Fitting a small helical binder to an HxlR-type protein

The surface this binder covers is made of two helical stretches and a short loop, with exposed hydrophobic side chains lying among polar and charged ones. It belongs to an HxlR-type helix-turn-helix domain protein from Archangiaceae. All structures and outcomes here are model predictions, untested by experiment.

The target sequence is: MRKTSSTNFKNERALDESCPLAYAIRLIGHRWKPHLLWDLFSGPKRFSELKARTEGISERMLASQLKQLEVDGLVEKLPLRPGARVAKYRISQAGQQLQPLLLELARWGQKHRVARRDRGK

The starting design, an 88-residue minibinder, is: MDYEKMTIKELFEELMELMKRRDPGLSGRMGQMFSSIENNILEGGDSETAIQALKNMLKVFPPEMQEVLRVLIKKAKKFAEEKEKEAQ

In silico complex, binder last:
């Protein structure tokens, strides 16, 4: 979490309050957050499962990203059940609504990336 | 193709085949998602979340894939309901 006294932080908060798109991009715009959400759209996963599915992420970064997603209401940490060793993370109702948007964004990104490569030939 | 006669596993295979033809650049990531959804439905995971993921795909997939998805959602809901009755 950024310090609240930063000029940069204050400017970001003001834009968020006036622009829903800017708000949404801030919530998911970190490198690993879209990938973590993607993995959780299909069902709950343990921390170790998310780590194994996310190439290049450290345990510290994964914990930070999951906590931020939880604070922002997009992911929930499931309570331990009797007999369970570890908690699972689950997509929230609000987070689930991002799935069709992220799918379309991924399709756009793939098409745009391919088109730029072809024009460079 | 008579999707109503296909198993849930066969329907996921059909979805994957259609995905490879339409969006081959996304097929790896979608295949991993389809496998996770299938496991949550068939192996007793969070079937509610898995079925919602299929419903969300229905909103954005093209018509040829929507027909497969509708049958798949119907069968998955029936399978989940039968598992719920067995647990009661």
């Amino acid at each position: 979490m950024r310090k609240t006294s930063s000029t940069n932080f204050k400017n970001e908060r003001a834009l968020d309050e006036s622009c829903p798109l800017a708000y949404a991009i801030r919530l998911i715009g970190h490198r690993w957050k879209p990938h973590l959400l993607w993995d959780l759209f299909s069902g709950p996963k343990r921390f170790s499962e998310l780590k194994a599915r996310t190439e290049g992420i450290s345990e510290r970064m994964l914990a930070s990203q999951l906590k931020q997603l939880e604070v922002d209401g997009l992911v929930e940490k499931l309570p331990l059940r009797p007999g369970a060793r570890v908690a699972k993370y689950r997509i929230s109702q609000a987070g689930q609504q991002l799935q069709p948007l992220l799918l379309e964004l991924a399709r756009w990104g793939q098409k745009h990336r391919v088109a730029r490569r072809d024009r460079g030939k | 193709m008579d999707y109503e006669k296909m198993t849930i596993k066969e329907l996921f295979e059909e979805l994957m085949e259609l995905m490879k033809r339409r969006d081959p650049g996304l097929s790896g990531r979608m295949g991993q998602m389809f496998s996770s959804i299938e496991n949550n439905i068939l192996e007793g995971g969070d079937s509610e979340t898995a079925i919602q993921a299929l419903k969300n795909m229905l909103k954005v997939f093209p018509p040829e894939m929507q027909e497969v998805l509708r049958v798949l959602i119907k069968k998955a809901k029936k399978f989940a309901e039968e598992k719920e009755k067995e647990a009661q």

The binder's second helix lies along target W38 and the loop from S42 to K45, while its third helix meets the target helix carrying Q96 to R107. At each step a script makes replacements in the running best, initially the starting design. Replacements always refer to binder residues.

We begin with R29F and S36I. R29 rests against target W38, and S36 hydrogen-bonds to target S42. The pair is predicted to render the binder far less potent, and is dropped. No reliable pose emerges, but isoleucine cannot make the serine's side-chain hydrogen bond, which may contribute.

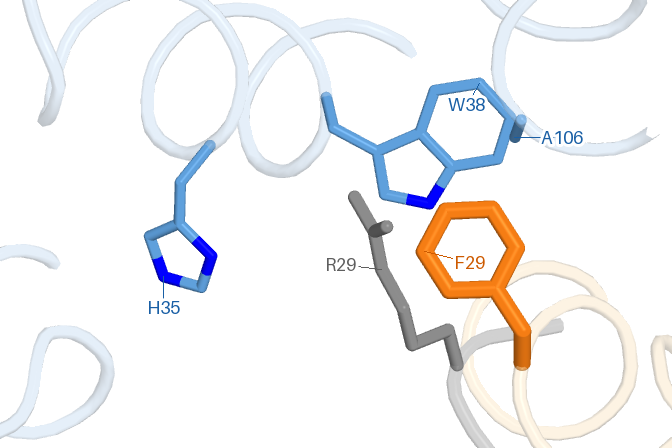
R29F near target H35, W38 and A106, with the old side chain in gray, the new one in orange and target residues in blue. Throughout, dashed lines are the polar contacts of just the one model drawn; a bond that most other predictions lack is treated as absent in the text.

Next come L26E and M57Y. L26 lies against target A106 and R107, while M57 only grazes Q99. Predicted binding is impaired, so neither is kept. The model cannot place this variant with confidence; glutamate may be a poor substitute for a hydrophobic contact, or tyrosine too bulky.

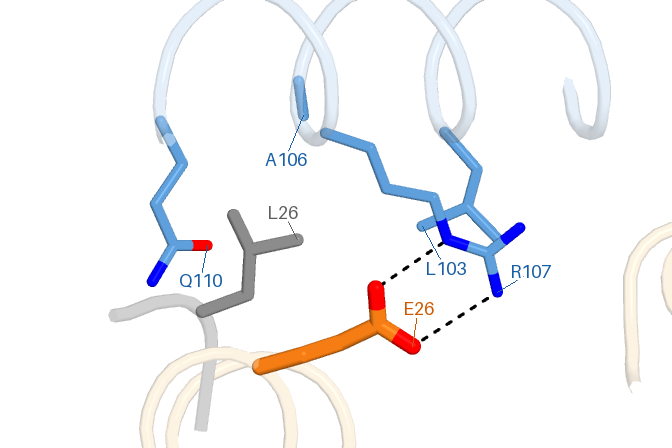
L26E beside target L103, A106, R107 and Q110.

T49V changes a third-helix residue resting on target G43, and M57E puts a charge at the position near Q99. The predicted direction for binding is steeply downward, and the starting design stays. The pose is uncertain, though partly burying a glutamate could be costly.

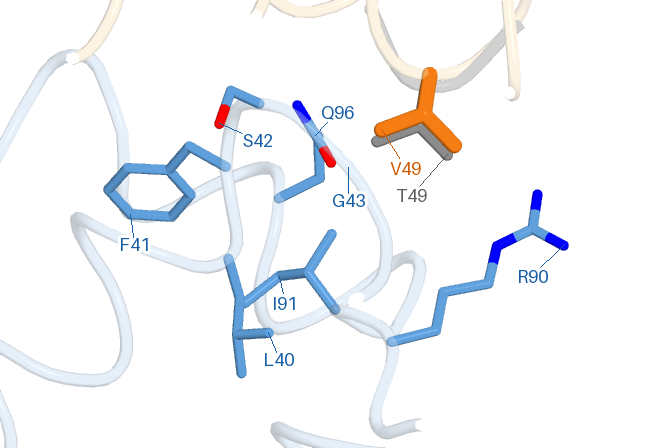
T49V near target F41, S42, G43 and Q96.

R29K shortens the basic side chain on target W38, and A53R enlarges a residue whose backbone hydrogen-bonds to target Q99. The computed effect is strongly unfavorable, and both are discarded. With no trustworthy pose, one guess is that arginine cannot fit where the backbone comes so close to the target.

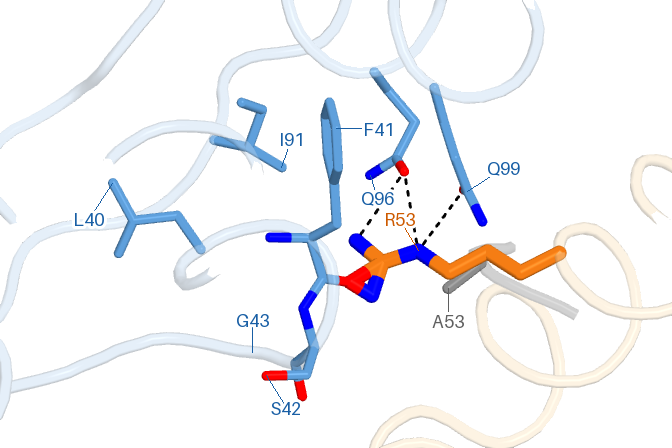
A53R among target F41, S42, Q96 and Q99.

The following step pairs M30T with N56S. M30 touches target W38 and L103; N56 hydrogen-bonds to Q99 and the backbone of Q96, and leans on P100. Per the model, the pair probably impairs recognition severely, so it is set aside. The placement is unresolved, but both shorter side chains could fall short of their partners.

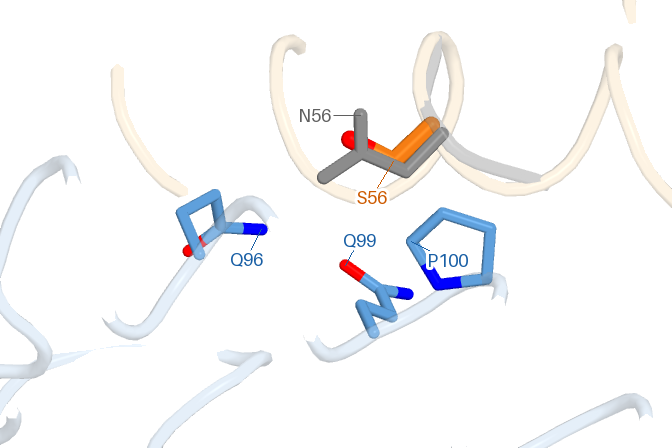
N56S facing target Q96, Q99 and P100.

N40S alters a residue that hydrogen-bonds to the backbone of target S42, and V60I enlarges one nestled against P100, L103 and E104. Together they render the binder less potent in the prediction, and are not retained. There is no dependable structure to explain why.

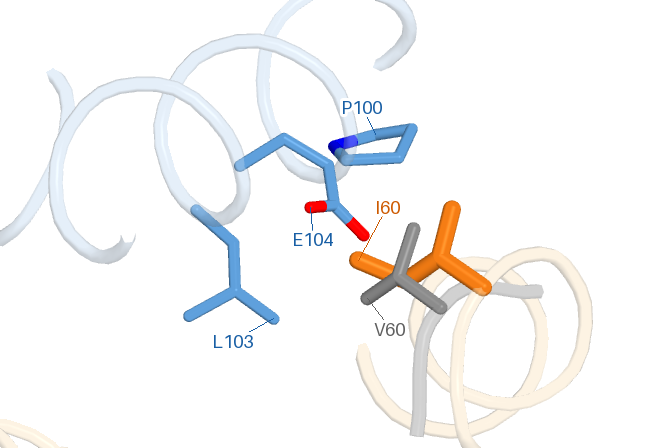
V60I against target P100, L103 and E104.

S36I returns, now with A53H and F61Y. S36 bonds to target S42, A53 to Q99 through its backbone, and F61 just brushes L103. Modelled binding is greatly impaired, leaving the starting design in place. The pose is again unclear, although the lost hydroxyl at 36 and added bulk at 53 echo earlier steps.

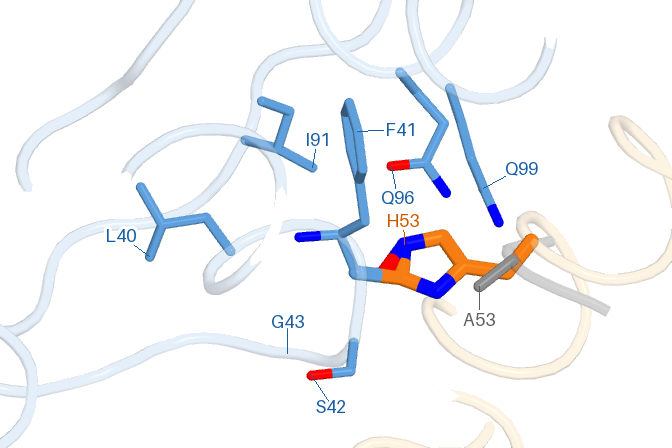
A53H near target F41, S42, Q96 and Q99.

Now D23E lengthens a loop residue that forms a salt bridge with target R107, and S36D makes the partner of target S42 acidic. Predicted binding moves upward, and this becomes the running best. E23 keeps the bridge and also lies against R107, while binder R22 no longer sits near that like charge. D36 retains the bond to S42 and adds salt bridges to target K45 and R53. Better charge pairing is the likely reason, though the credit cannot be divided.

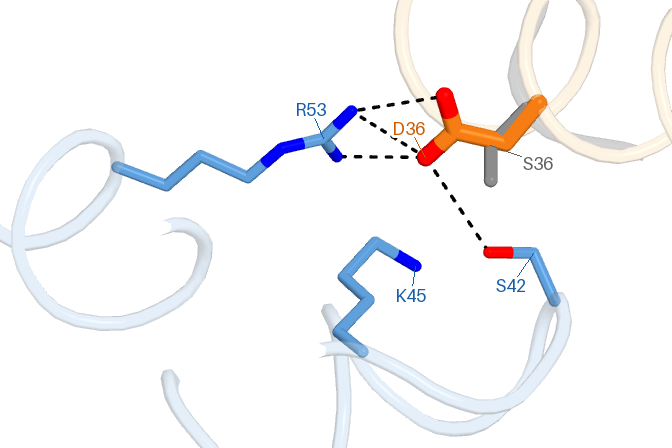
S36D with target S42, K45 and R53.

M57L, F61Q and F79Y follow. In the running best, M57 grazes target Q99, F61 contacts L103 and R107, and F79, on the fourth helix, has no steady partner. The computed effect on binding is favorable, and all three are carried forward. Q61 hydrogen-bonds to R107, L57 lightly touches Q99 and L103, and Y79 still makes no lasting contact. Binder L26 loses touch with A106. The new hydrogen bond may help, but it is not tested alone.

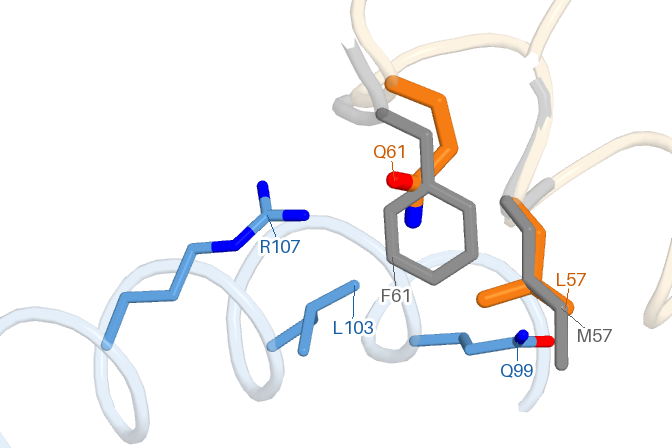
F61Q and M57L near target Q99, L103 and R107.

The next step combines M30P, A53P and L57Q. M30 currently touches target W38, A53 bonds to Q99, and L57 skims Q99 and L103. The model suggests much poorer recognition, so the running best stands. The binder shifts: P30 still meets W38, P53 rests on S42 and G43, and Q57 bonds to Q99, but E23 loses R107 and M33 leaves W38. Proline lacks the backbone hydrogen that a helix needs, so distortion of these two helices is a plausible cause.

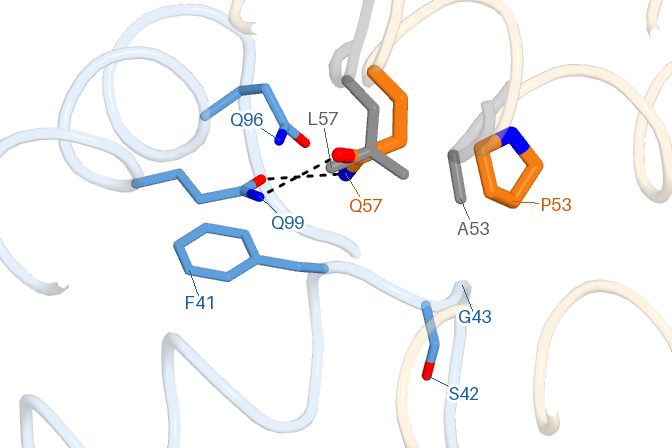
A53P and L57Q near target S42, G43 and Q99, with the old binder superimposed on the new pose.

R29I and M33L change two second-helix residues lying on target W38, with M33 also reaching F41. They render the binder more potent by the model's estimate, and join the running best. Both new side chains contact W38, and I29 adds a backbone hydrogen bond to it. L26 regains A106 and M30 regains L103, although the F41 contact and the bond from D36 to S42 disappear. These compact aliphatic side chains may seat the helix better around the tryptophan.

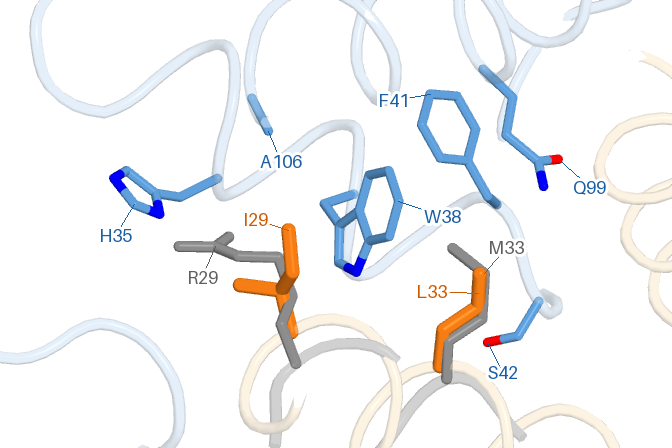
M33L and R29I around target W38, F41 and A106.

L33I then moves the branch point of a side chain on target W38, and D36K reverses the charge paired with target K45 and R53. Predicted binding is sharply impaired, and both are rejected. No convincing pose is found, but repulsion between the lysine and those basic residues is a natural suspect.

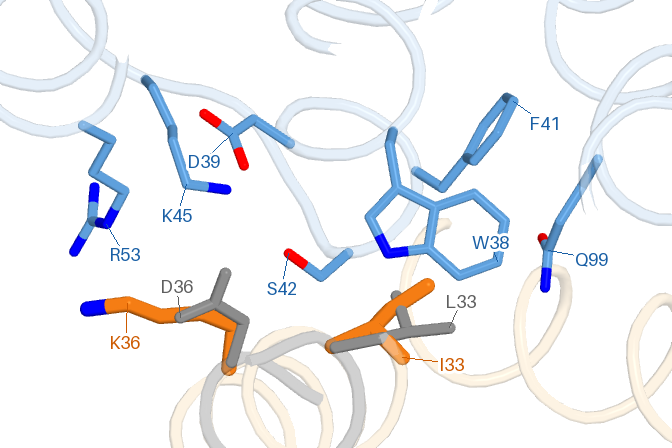
L33I and D36K near target W38, K45 and R53.

D36I makes that same acidic position hydrophobic, while T49S trims the residue on target G43. Computed binding heads far downward, so the running best is unchanged. The model settles on no firm arrangement. Isoleucine cannot form the salt bridges, and every variant carrying it at 36 has fared badly, though always alongside other replacements.

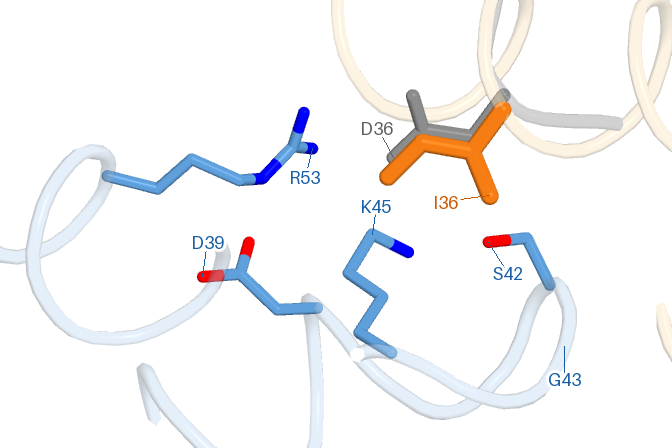
D36I near target S42, K45 and R53, with the variant overlaid on the earlier design's pose.

N40A removes the amide bonded to the backbone of target S42. V60R changes a residue that touches P100, L103 and E104 and now also makes a backbone hydrogen bond to R107. The predicted effect is about null, and the pair is not adopted. A40 hardly reaches S42; R60 keeps the contacts except L103, which M30 also loses. Either these lost contacts matter little or the replacements offset each other.

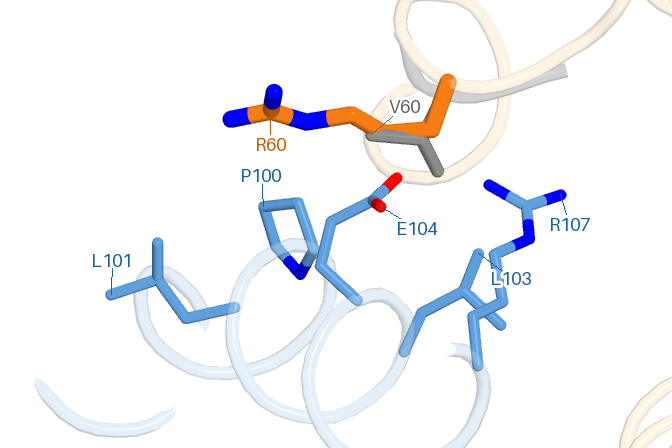
V60R beside target P100, L103, E104 and R107.

Q32M and A50L come next. Q32 hydrogen-bonds to target D39 and lies against R53, while A50 scarcely meets S42. Per the model, recognition is probably impaired, and neither is kept. M32 only brushes D39 and R53. L50 settles on S42, D36 regains its bond there and L33 reaches F41, but T49 leaves G43. The added contacts apparently fail to repay the losses, perhaps chiefly the bond to D39.

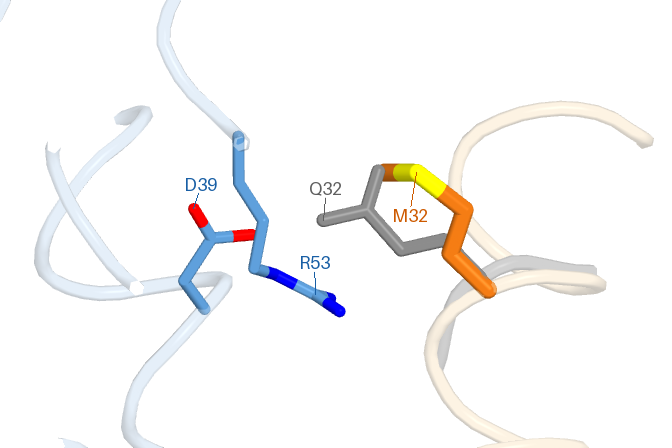
Q32M facing target D39 and R53.

E23V replaces the acid bridging to target R107, and Q32N shortens the amide bonded to target D39. The pair is expected to render the binder much less potent, and is dropped. V23 has no stable partner, N32 loses D39 and only skims R53, and M30 slips off L103. Losing polar anchors on both sides of the interface probably explains the fall.

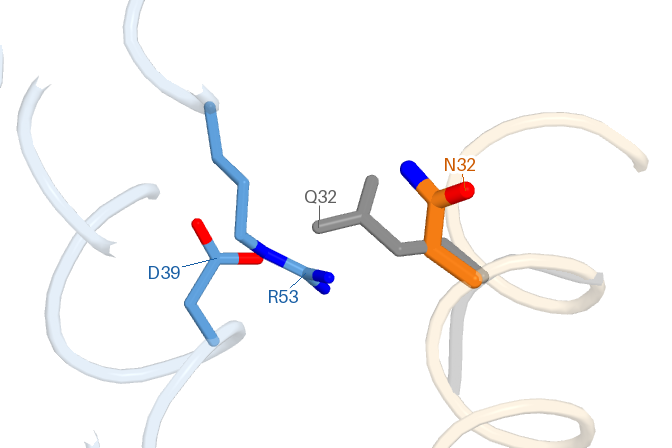
Q32N facing target D39 and R53.

The best design overall carries D23E, R29I, M33L, S36D, M57L, F61Q and F79Y. Its predicted binding is far better than the starting design's, and its interface is modelled with confidence.

Its sequence is: MDYEKMTIKELFEELMELMKRREPGLSGIMGQLFSDIENNILEGGDSETAIQALKNLLKVQPPEMQEVLRVLIKKAKKYAEEKEKEAQ

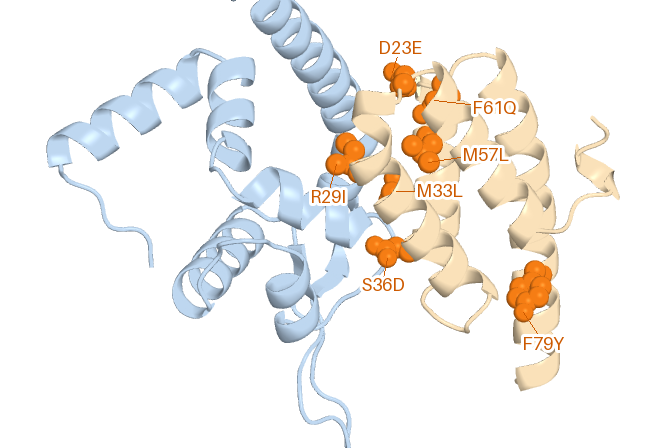
The whole final complex, with the target in pale blue, the binder in pale orange and side chains that differ from the start as orange spheres.

For this target, the predictions favor a hydrophobic center flanked by matched polar groups. Binder I29, M30 and L33 supply aliphatic side chains around target W38, while L26 covers A106 and V60 covers P100 and L103. Acids at binder positions 23 and 36 answer target R107 and the K45 and R53 pair. Amides with enough reach complete the interface: binder Q32 to D39, N56 to Q96 and Q99, and Q61 to R107.

The predictions also favor a small residue at binder position 53, threonine at 49 and leucine at 57, while 40 and 60 show some tolerance. They argue against prolines in the contacting helices, hydrophobic or basic residues at 36, and removing the polar reach of 23 and 32. Because every step changes several residues, these preferences remain inferences from combinations.